# Side-chain replacements in a minibinder against a Streptomyces STAS domain

The binder covered a mostly helical surface on its target, a STAS domain-containing protein from Streptomyces. Leucines and a cysteine formed a nonpolar centre, with acidic loops along one edge and a cluster of arginines along another.

Target sequence: MSDLRLSSSPPQEAGLEVAVAPGPRSGTVQVVVSGEIDLDNAVFLRRVLLTALVSHRGTLLVDLDRVAFCDCAGLNTLLAARCAALRAGRGLRITAAGRRVERLLDLTGTRSLFM

Starting binder, 64 residues: SREIRKKIAKQMRAVYDKNRAALDKYEELEGSPKATEEQLEATKKLIRKYLIIFFILAALYAAN

Folding the sequences together gives this model.
């Protein structure tokens, strides 16, 4: 039984899994993303990130090391979540990224926004 | 507002497809020994162009 409410099971949709937990430091929340981020699951990812902001305090530390693919829909979702976090007086940082995500950040010139 | 969002969503899908194709082309060119620096740079510019357009459309969608 996959439960999208606040349960022990991590939410997932269309080849994307997201796990949310307290971060390694006080005042942070860790978000671990696995799979592929594209147009099919971008809305789902956005909902998980925004729910993490409401349900936790502190800066979102987003780990994308296990993300095999990300495109403009994924990047837009991350930027929108960053904007929401900043409005709430917090932040969003990408703490790790796989090779394909690193290349996207380089090609688009957006890496510094997530540091 | 509903009809405006529907039109914006269709444009977002079209731009998304072009950005995706440009990303695929860039990856293909990187793997090709015959690809020129000019081809890589031109494709990178397309990736950035469609990304910016997608962001603008997403913001317009949210505003309507």
């Amino acid at each position: 039984m996959s439960d999208l409410r606040l349960s022990s099971s991590p939410p997932q949709e269309a080849g994307l899994e997201v796990a949310v937990a307290p971060g390694p430091r006080s005042g942070t929340v860790q978000v671990v993303v696995s799979g592929e981020i594209d147009l099919d699951n971008a809305v789902f990812l956005r909902r998980v990130l925004l729910t993490a902001l409401v349900s936790h305090r502190g800066t979102l530390l987003v780990d994308l090391d296990r993300v095999a693919f990300c495109d403009c829909a994924g990047l837009n979702t991350l930027l929108a979540a960053r904007c929401a976090a900043l409005r709430a007086g917090r932040g969003l940082r990408i703490t790790a990224a796989g090779r394909r995500v690193e290349r996207l950040l380089d090609l688009t010139g957006t890496r510094s926004l997530f540091m | 507002s509903r009809e405006i969002r529907k039109k914006i969503a269709k444009q977002m899908r079209a731009v998304y497809d072009k950005n995706r194709a440009a990303l695929d082309k860039y990856e293909e060119l990187e793997g090709s020994p015959k690809a020129t620096e000019e081809q890589l740079e031109a494709t990178k510019k397309l990736i950035r162009k469609y990304l910016i357009i997608f962001f603008i459309l997403a913001a317009l969608y949210a505003a309507n």

All structures and binding outcomes described here came from computation, not measurement.

In the starting model, binder helix 1 ran from target Leu39, past Asp71 and Cys72, to Arg100 and Arg103. Binder helix 2 lay against target Cys72, Leu75, Asn76, Leu107 and Thr108. Each candidate was built from the best design up to that point, called the reference, and compared with it.

## N19S

The N19S variant showed greatly improved predicted binding. On binder helix 1, both Asn19 and the smaller Ser19 rested against target Cys72, so the contacts alone did not explain the gain. Serine may have fitted more easily at this close approach. N19S was carried forward.

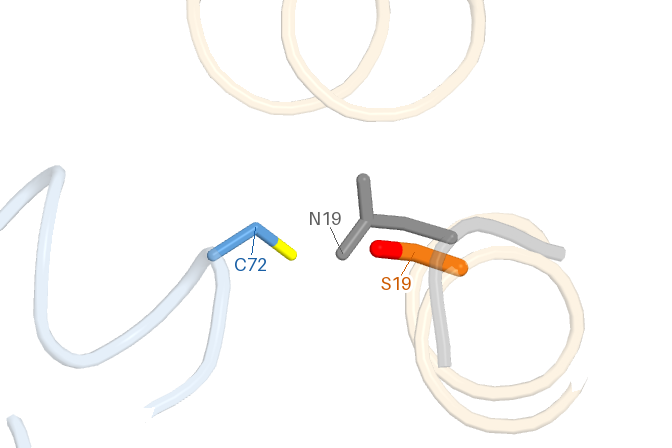
N19S beside target Cys72, with the old side chain in gray, the new one in orange and the target's residues in blue. In every panel, a dashed line is a polar contact in that particular model; only those that persist from model to model count as bonds in the text.

## L23A, Y26F and F54K

When L23A, Y26F and F54K were introduced together, binding was predicted to weaken sharply. In the reference, binder Leu23 touched target Asp71, binder Tyr26 met target Leu107, and binder Phe54 covered target Cys72, Ala73 and Asn76. The candidate could not be placed reliably, leaving its contacts unknown. Putting a charge on a largely nonpolar patch was a plausible cost, but no single replacement could be blamed. None was kept.

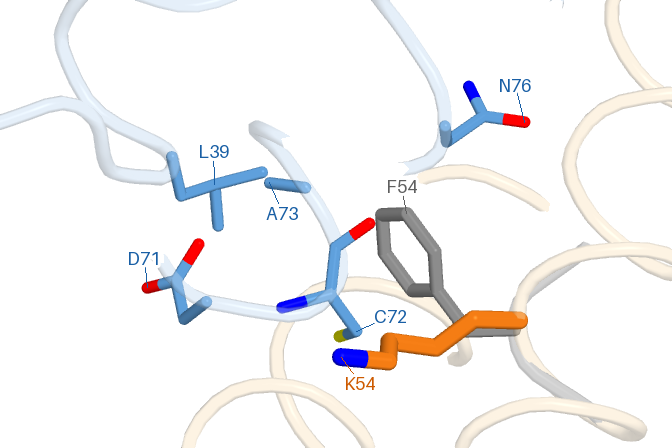
F54K, overlaid on the earlier design's pose, with target Leu39, Asp71, Cys72, Ala73 and Asn76.

## F55I

Here F55I was examined, and it strongly enhanced modelled binding. On binder helix 2, Phe55 had reached target Leu75, Asn76 and Leu79, whereas Ile55 leaned only on Asn76. Since less contact accompanied a better result, the rigid aromatic ring may have sat awkwardly against this target helix. F55I joined the reference.

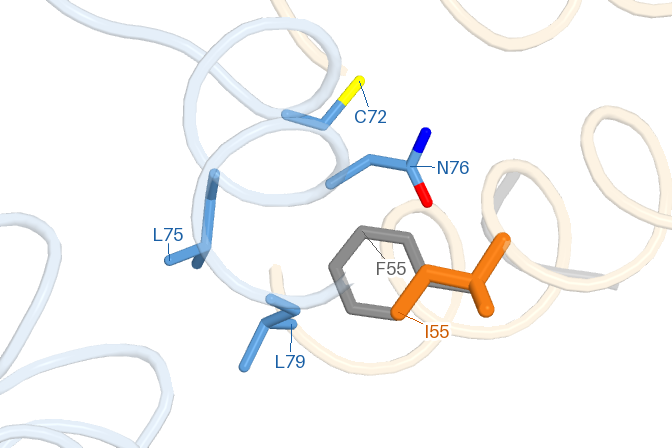
F55I with target Cys72, Leu75, Asn76 and Leu79.

## L51I

L51I yielded a binder expected to grip the target less firmly than the reference. Leu51, on binder helix 2, nestled against target Cys72, Leu75 and Thr108. Ile51 lost the Leu75 contact, and binder Arg48 came away from target Thr108. Isoleucine branches closer to the backbone, which probably suited this nonpolar site less well despite its equal size. Leucine stayed.

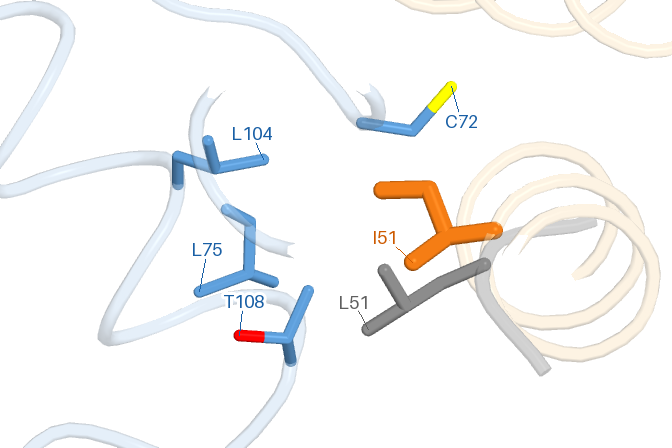
L51I among target Cys72, Leu75, Leu104 and Thr108.

## R48Q

The R48Q variant showed essentially unchanged computed binding. On binder helix 2, Gln48 preserved arginine's hydrogen bond to the backbone of target Leu107 but gave up its packing against Leu107 and Thr108. Binder Tyr26 gained contact with target Arg103. A neutral amide can also bond to a backbone, so the charge appeared dispensable. The reference remained as it was.

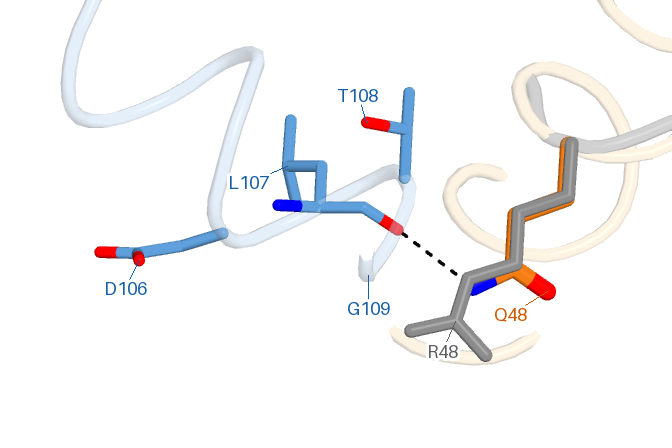
R48Q near target Asp106, Leu107, Thr108 and Gly109.

## S19V

With S19V introduced, predicted binding fell steeply. Binder Val19 still touched target Cys72, but its neighbours suffered: Tyr16 lost its hydrogen bond to the target's Leu39 backbone, while Arg20 lost its salt bridge to target Asp71 and Leu23 its contact there. Binder Arg48 gained a bond to the backbone of target Asp106. The branched, nonpolar valine may have unsettled helix 1, and serine was retained.

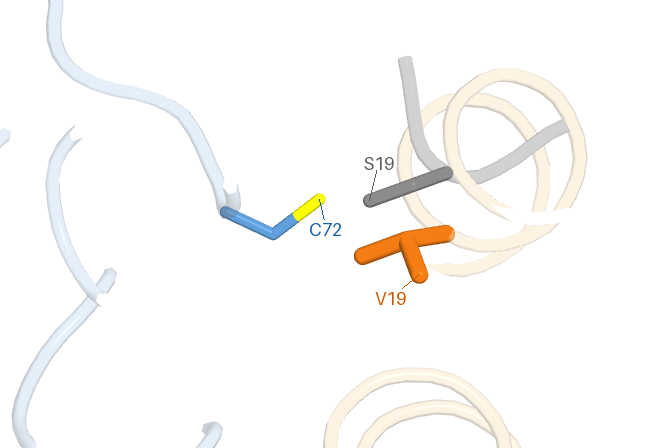
S19V next to target Cys72.

## I47Y

I47Y was examined next and left modelled binding about the same. Ile47, on binder helix 2, had only grazed target Leu107 and Thr108. Tyr47 pressed against both, reached target Leu104 and hydrogen-bonded to the target's Cys72 backbone. Binder Leu23 and Tyr26 also picked up target Phe69 and Arg103, respectively. The richer interface brought no clear benefit, and I47Y was not adopted.

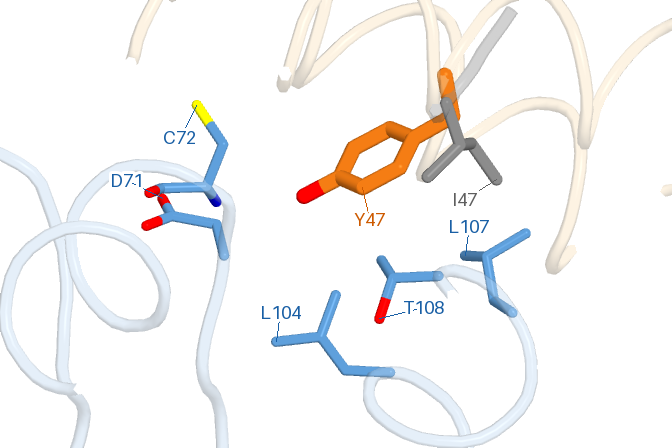
I47Y with target Asp71, Cys72, Leu104, Leu107 and Thr108.

## Y16A, G31N and R48Q

Y16A, G31N and R48Q yielded a binder predicted to hold the target more firmly than the reference. Tyr16, on binder helix 1, had spanned target Leu39, Asp71, Cys72 and Ala73, hydrogen-bonding to Asp71 and the Leu39 backbone. Ala16 touched only Leu39. Binder position 31 had no lasting contact before or after, and Gln48 kept the bond to the target's Leu107 backbone.

Nearby, binder Arg13 gained a salt bridge to target Asp40, binder Ser19 bonded to the backbone of target Cys72, and binder Arg20 switched from target Asp71 to Glu36. Removing the ring may have let helix 1 settle against the acidic loops, although Y16A was never tested alone. All three replacements entered the reference.

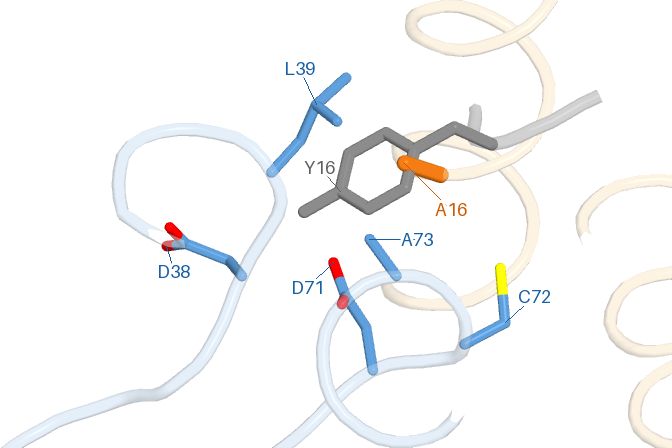
Y16A with target Asp38, Leu39, Asp71, Cys72 and Ala73.

## I55N

The I55N variant showed little change in predicted binding. Binder Ile55 only brushed target Asn76 and Leu79, while Asn55 formed a hydrogen bond to Asn76. Such a bond competes with water and may have added little, suggesting that this position accepted polar and nonpolar residues alike. Isoleucine remained.

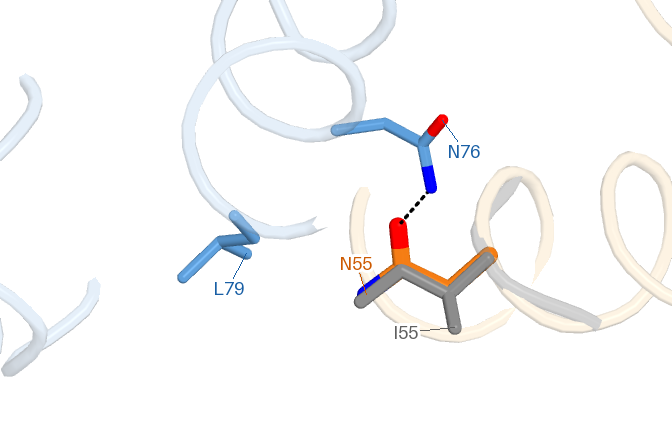
I55N beside target Asn76 and Leu79.

## S19N, Y26R and I55R

When S19N, Y26R and I55R were introduced, binding was expected to stay about the same. Binder Asn19 kept serine's packing and backbone hydrogen bond at target Cys72. Binder Arg26 retained target Leu107 but lost Arg103, and binder Arg55 lay against target Asn76 and Leu79, bonding to the former. The bridge from binder Glu27 to target Arg100 disappeared.

Asparagine had earlier fared much worse than serine at position 19, so either its cost depended on its surroundings or the accompanying replacements offset it. The set was not kept.

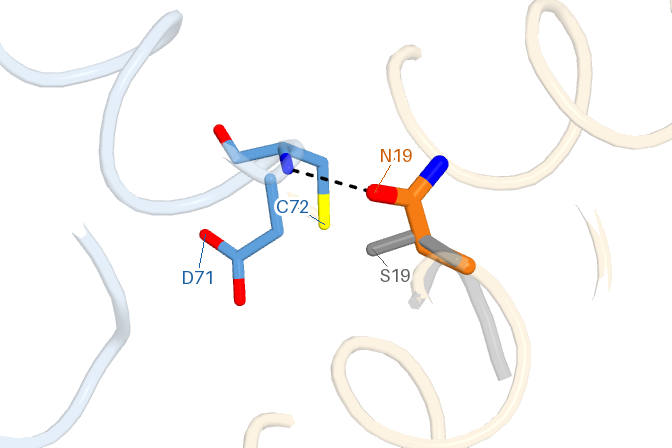
S19N beside target Asp71 and Cys72.

## R13L, E27V and I55V

Here R13L, E27V and I55V were examined, and computed binding was greatly diminished. Binder Leu13 still touched target Leu39 but could not bridge to Asp40. Binder Val27 exchanged glutamate's salt bridges to target Arg99 and Arg100 for contact with Arg103. Binder Val55 met target Asn76, and binder Ala16 left target Leu39. Losing charge pairs at both ends of the helix 1 interface was a likely cause, though the replacements were not separated. The reference stood.

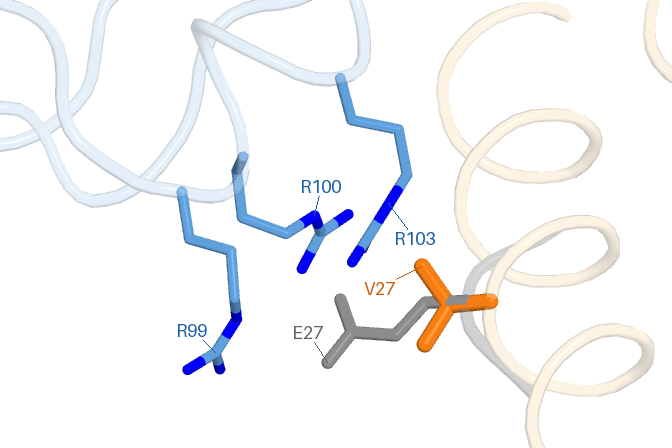
E27V facing target Arg99, Arg100 and Arg103.

## R20Y

R20Y yielded a binder with a weaker predicted grip than the reference. Binder Arg20 had rested on target Phe69 while forming salt bridges to Glu36 and Asp38. Tyr20 kept only the Phe69 contact, and binder Glu27 lost its packing against target Arg100. An aromatic ring apparently could not stand in for positive charge beside this acidic loop, so arginine stayed.

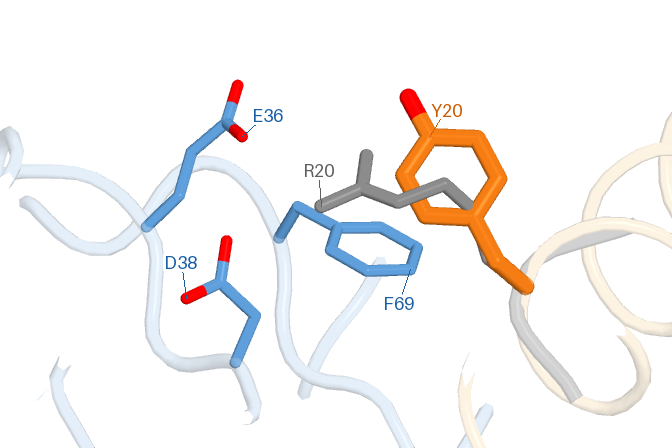
R20Y with target Glu36, Asp38 and Phe69.

## Y50M

The Y50M variant showed much the same modelled binding. At this position on binder helix 2, tyrosine and methionine both merely skimmed target Cys72, probably leaving little to gain or lose. Y50M was not carried forward.

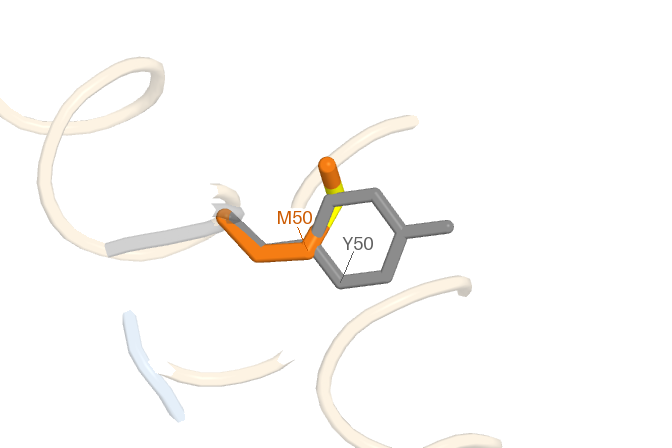
Y50M, with no target residue close enough to be drawn.

## E30W, I47Y and Y50W

Once E30W, I47Y and Y50W were introduced, binding was predicted to weaken. Binder Trp30 touched target Arg103 without glutamate's salt bridge. Binder Tyr47 again engaged target Cys72, Leu104, Leu107 and Thr108, while Trp50 found no consistent partner.

As Tyr47 bonded to the target's Cys72 backbone, binder Ser19 lost its own bond there, hinting at competition. Binder Arg20 also lost target Asp38, and binder Leu23 lost target Asp71. The decline could not be assigned to one replacement, and all were dropped.

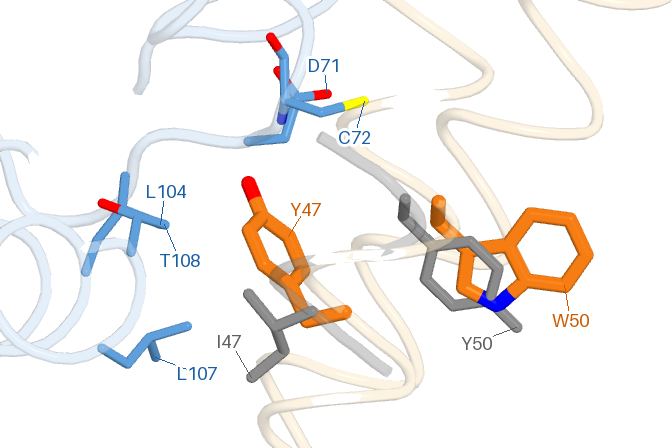
I47Y and Y50W with target Asp71, Cys72, Leu104, Leu107 and Thr108.

## F54Y

F54Y was examined here, and predicted binding was largely unaffected. On binder helix 2, Tyr54 covered target Cys72, Ala73 and Asn76 as phenylalanine had, though it no longer reached Leu39. The shared ring seemed to supply the useful packing. Phenylalanine was retained.

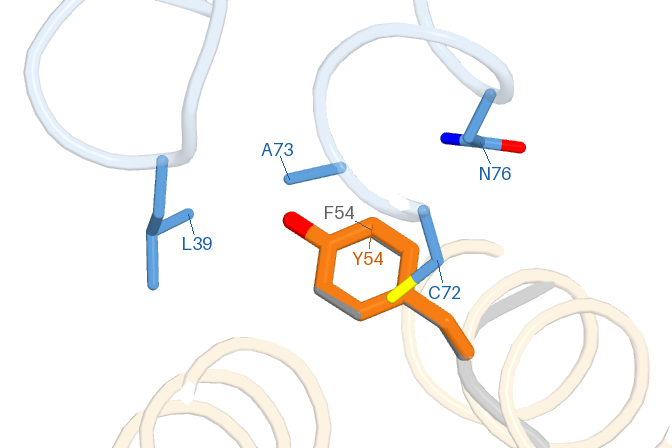
F54Y against target Leu39, Cys72, Ala73 and Asn76.

## S19Y, R20Q and L23D

S19Y, R20Q and L23D yielded a binder expected to hold on far less firmly than the reference. Binder Tyr19 lost serine's bond to target Cys72 and lay against Phe69, Asp71 and Leu104, the target patch that binder Leu23 had covered. Binder Gln20 kept target Phe69 but lost the bridges to Glu36 and Asp38. Binder Asp23 also kept Phe69 and paired with target Arg100 and Arg103.

Binder Ala16 and Glu30 lost packing against target Leu39 and Arg103, respectively. Crowding and lost contacts together may have outweighed the new salt bridges. The candidate was set aside.

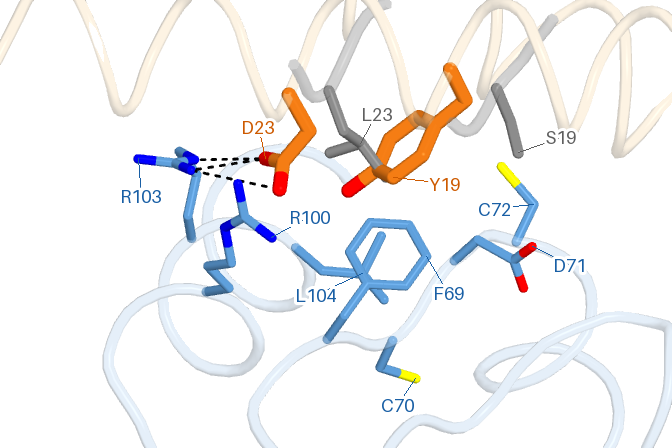
L23D and S19Y with target Phe69, Cys70, Asp71, Cys72, Arg100, Arg103 and Leu104.

## K49I

The K49I variant showed no clear shift in computed binding. Neither side chain at this position on binder helix 2 stayed in contact with the target. Binder Leu23 and Glu27 lost packing against target Asp71 and Arg100, respectively, without evident cost. Lysine remained.

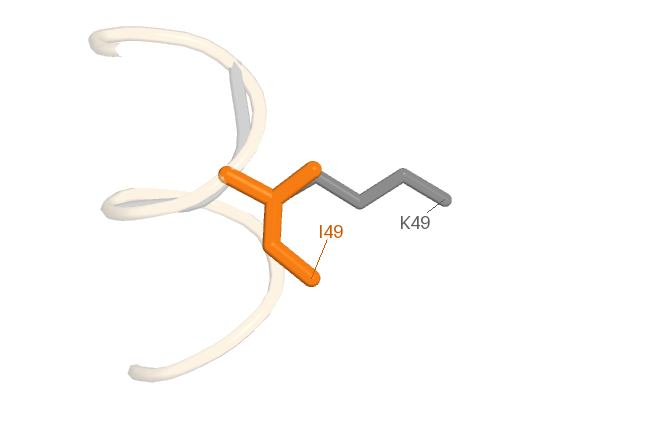
K49I, with no target residue near enough to appear.

## R20L

With R20L introduced, modelled binding weakened. Binder Leu20 preserved contact with target Phe69 but forfeited the bridges to Glu36 and Asp38. Binder Ser19, Leu23 and Asp24 also lost, respectively, a hydrogen bond to target Cys72, contact with Asp71 and a bridge to Arg100. As with tyrosine, packing seemed insufficient without the charge, and arginine was kept.

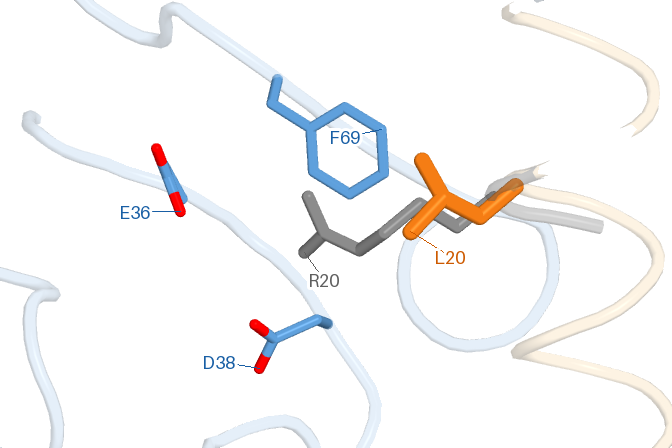
R20L with target Glu36, Asp38 and Phe69.

## E27D

Here E27D was examined, and predicted binding hardly moved. The shorter binder Asp27 kept the salt bridge to target Arg99 but lost Arg100, which instead bonded to the backbone of binder Leu23. Retaining negative charge near the arginines may have been enough. The reference was unchanged.

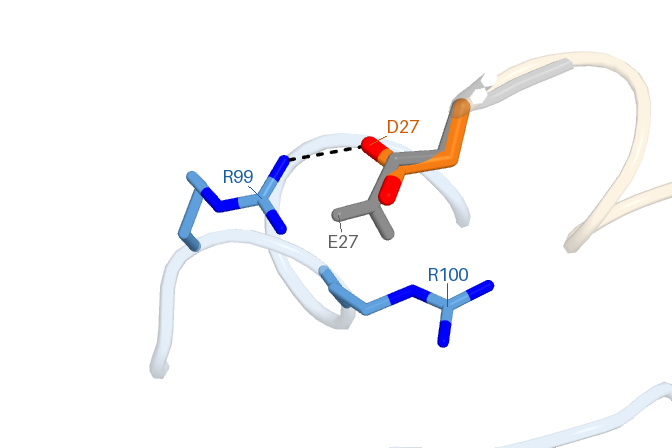
E27D beside target Arg99 and Arg100.

## The resulting design and the target's preferences

The best design overall carried Y16A, N19S, G31N, R48Q and F55I. It was predicted to bind far better than the starting binder, and its interface was modelled with confidence.

Final sequence: SREIRKKIAKQMRAVADKSRAALDKYEELENSPKATEEQLEATKKLIQKYLIIFIILAALYAAN

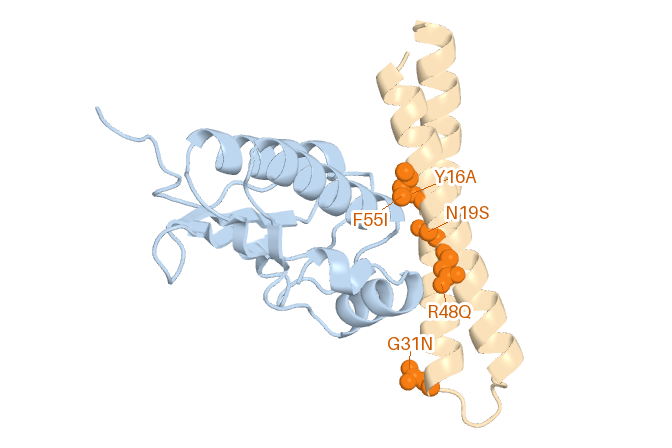
The final complex, with the target in pale blue, the binder in pale orange and side chains that differ from the start as orange spheres.

On binder helix 1, the predictions favored charges complementary to the target's edges. Arginine at binder position 20, facing target Glu36 and Asp38, had the clearest support. Less direct evidence favored binder Arg13 opposite target Asp40, and acidic residues at binder positions 27 and 30 opposite target Arg99, Arg100 and Arg103.

At the centre, around target Cys72, they favored a small, polar serine at binder position 19 and leucine at 51. An aromatic ring at 54, leucine at 23 and alanine at 16 also appeared suitable, though that rested mainly on combined replacements. Binder position 48 accepted either arginine or glutamine as a partner for the target's Leu107 backbone, and positions 47, 49 and 50 tolerated the single replacements tried.

The predictions disfavored valine at binder position 19, isoleucine at 51, phenylalanine at 55 and uncharged residues at 20. Overall, they favored a comfortable central fit and matched charges at the edges over simply adding contacts.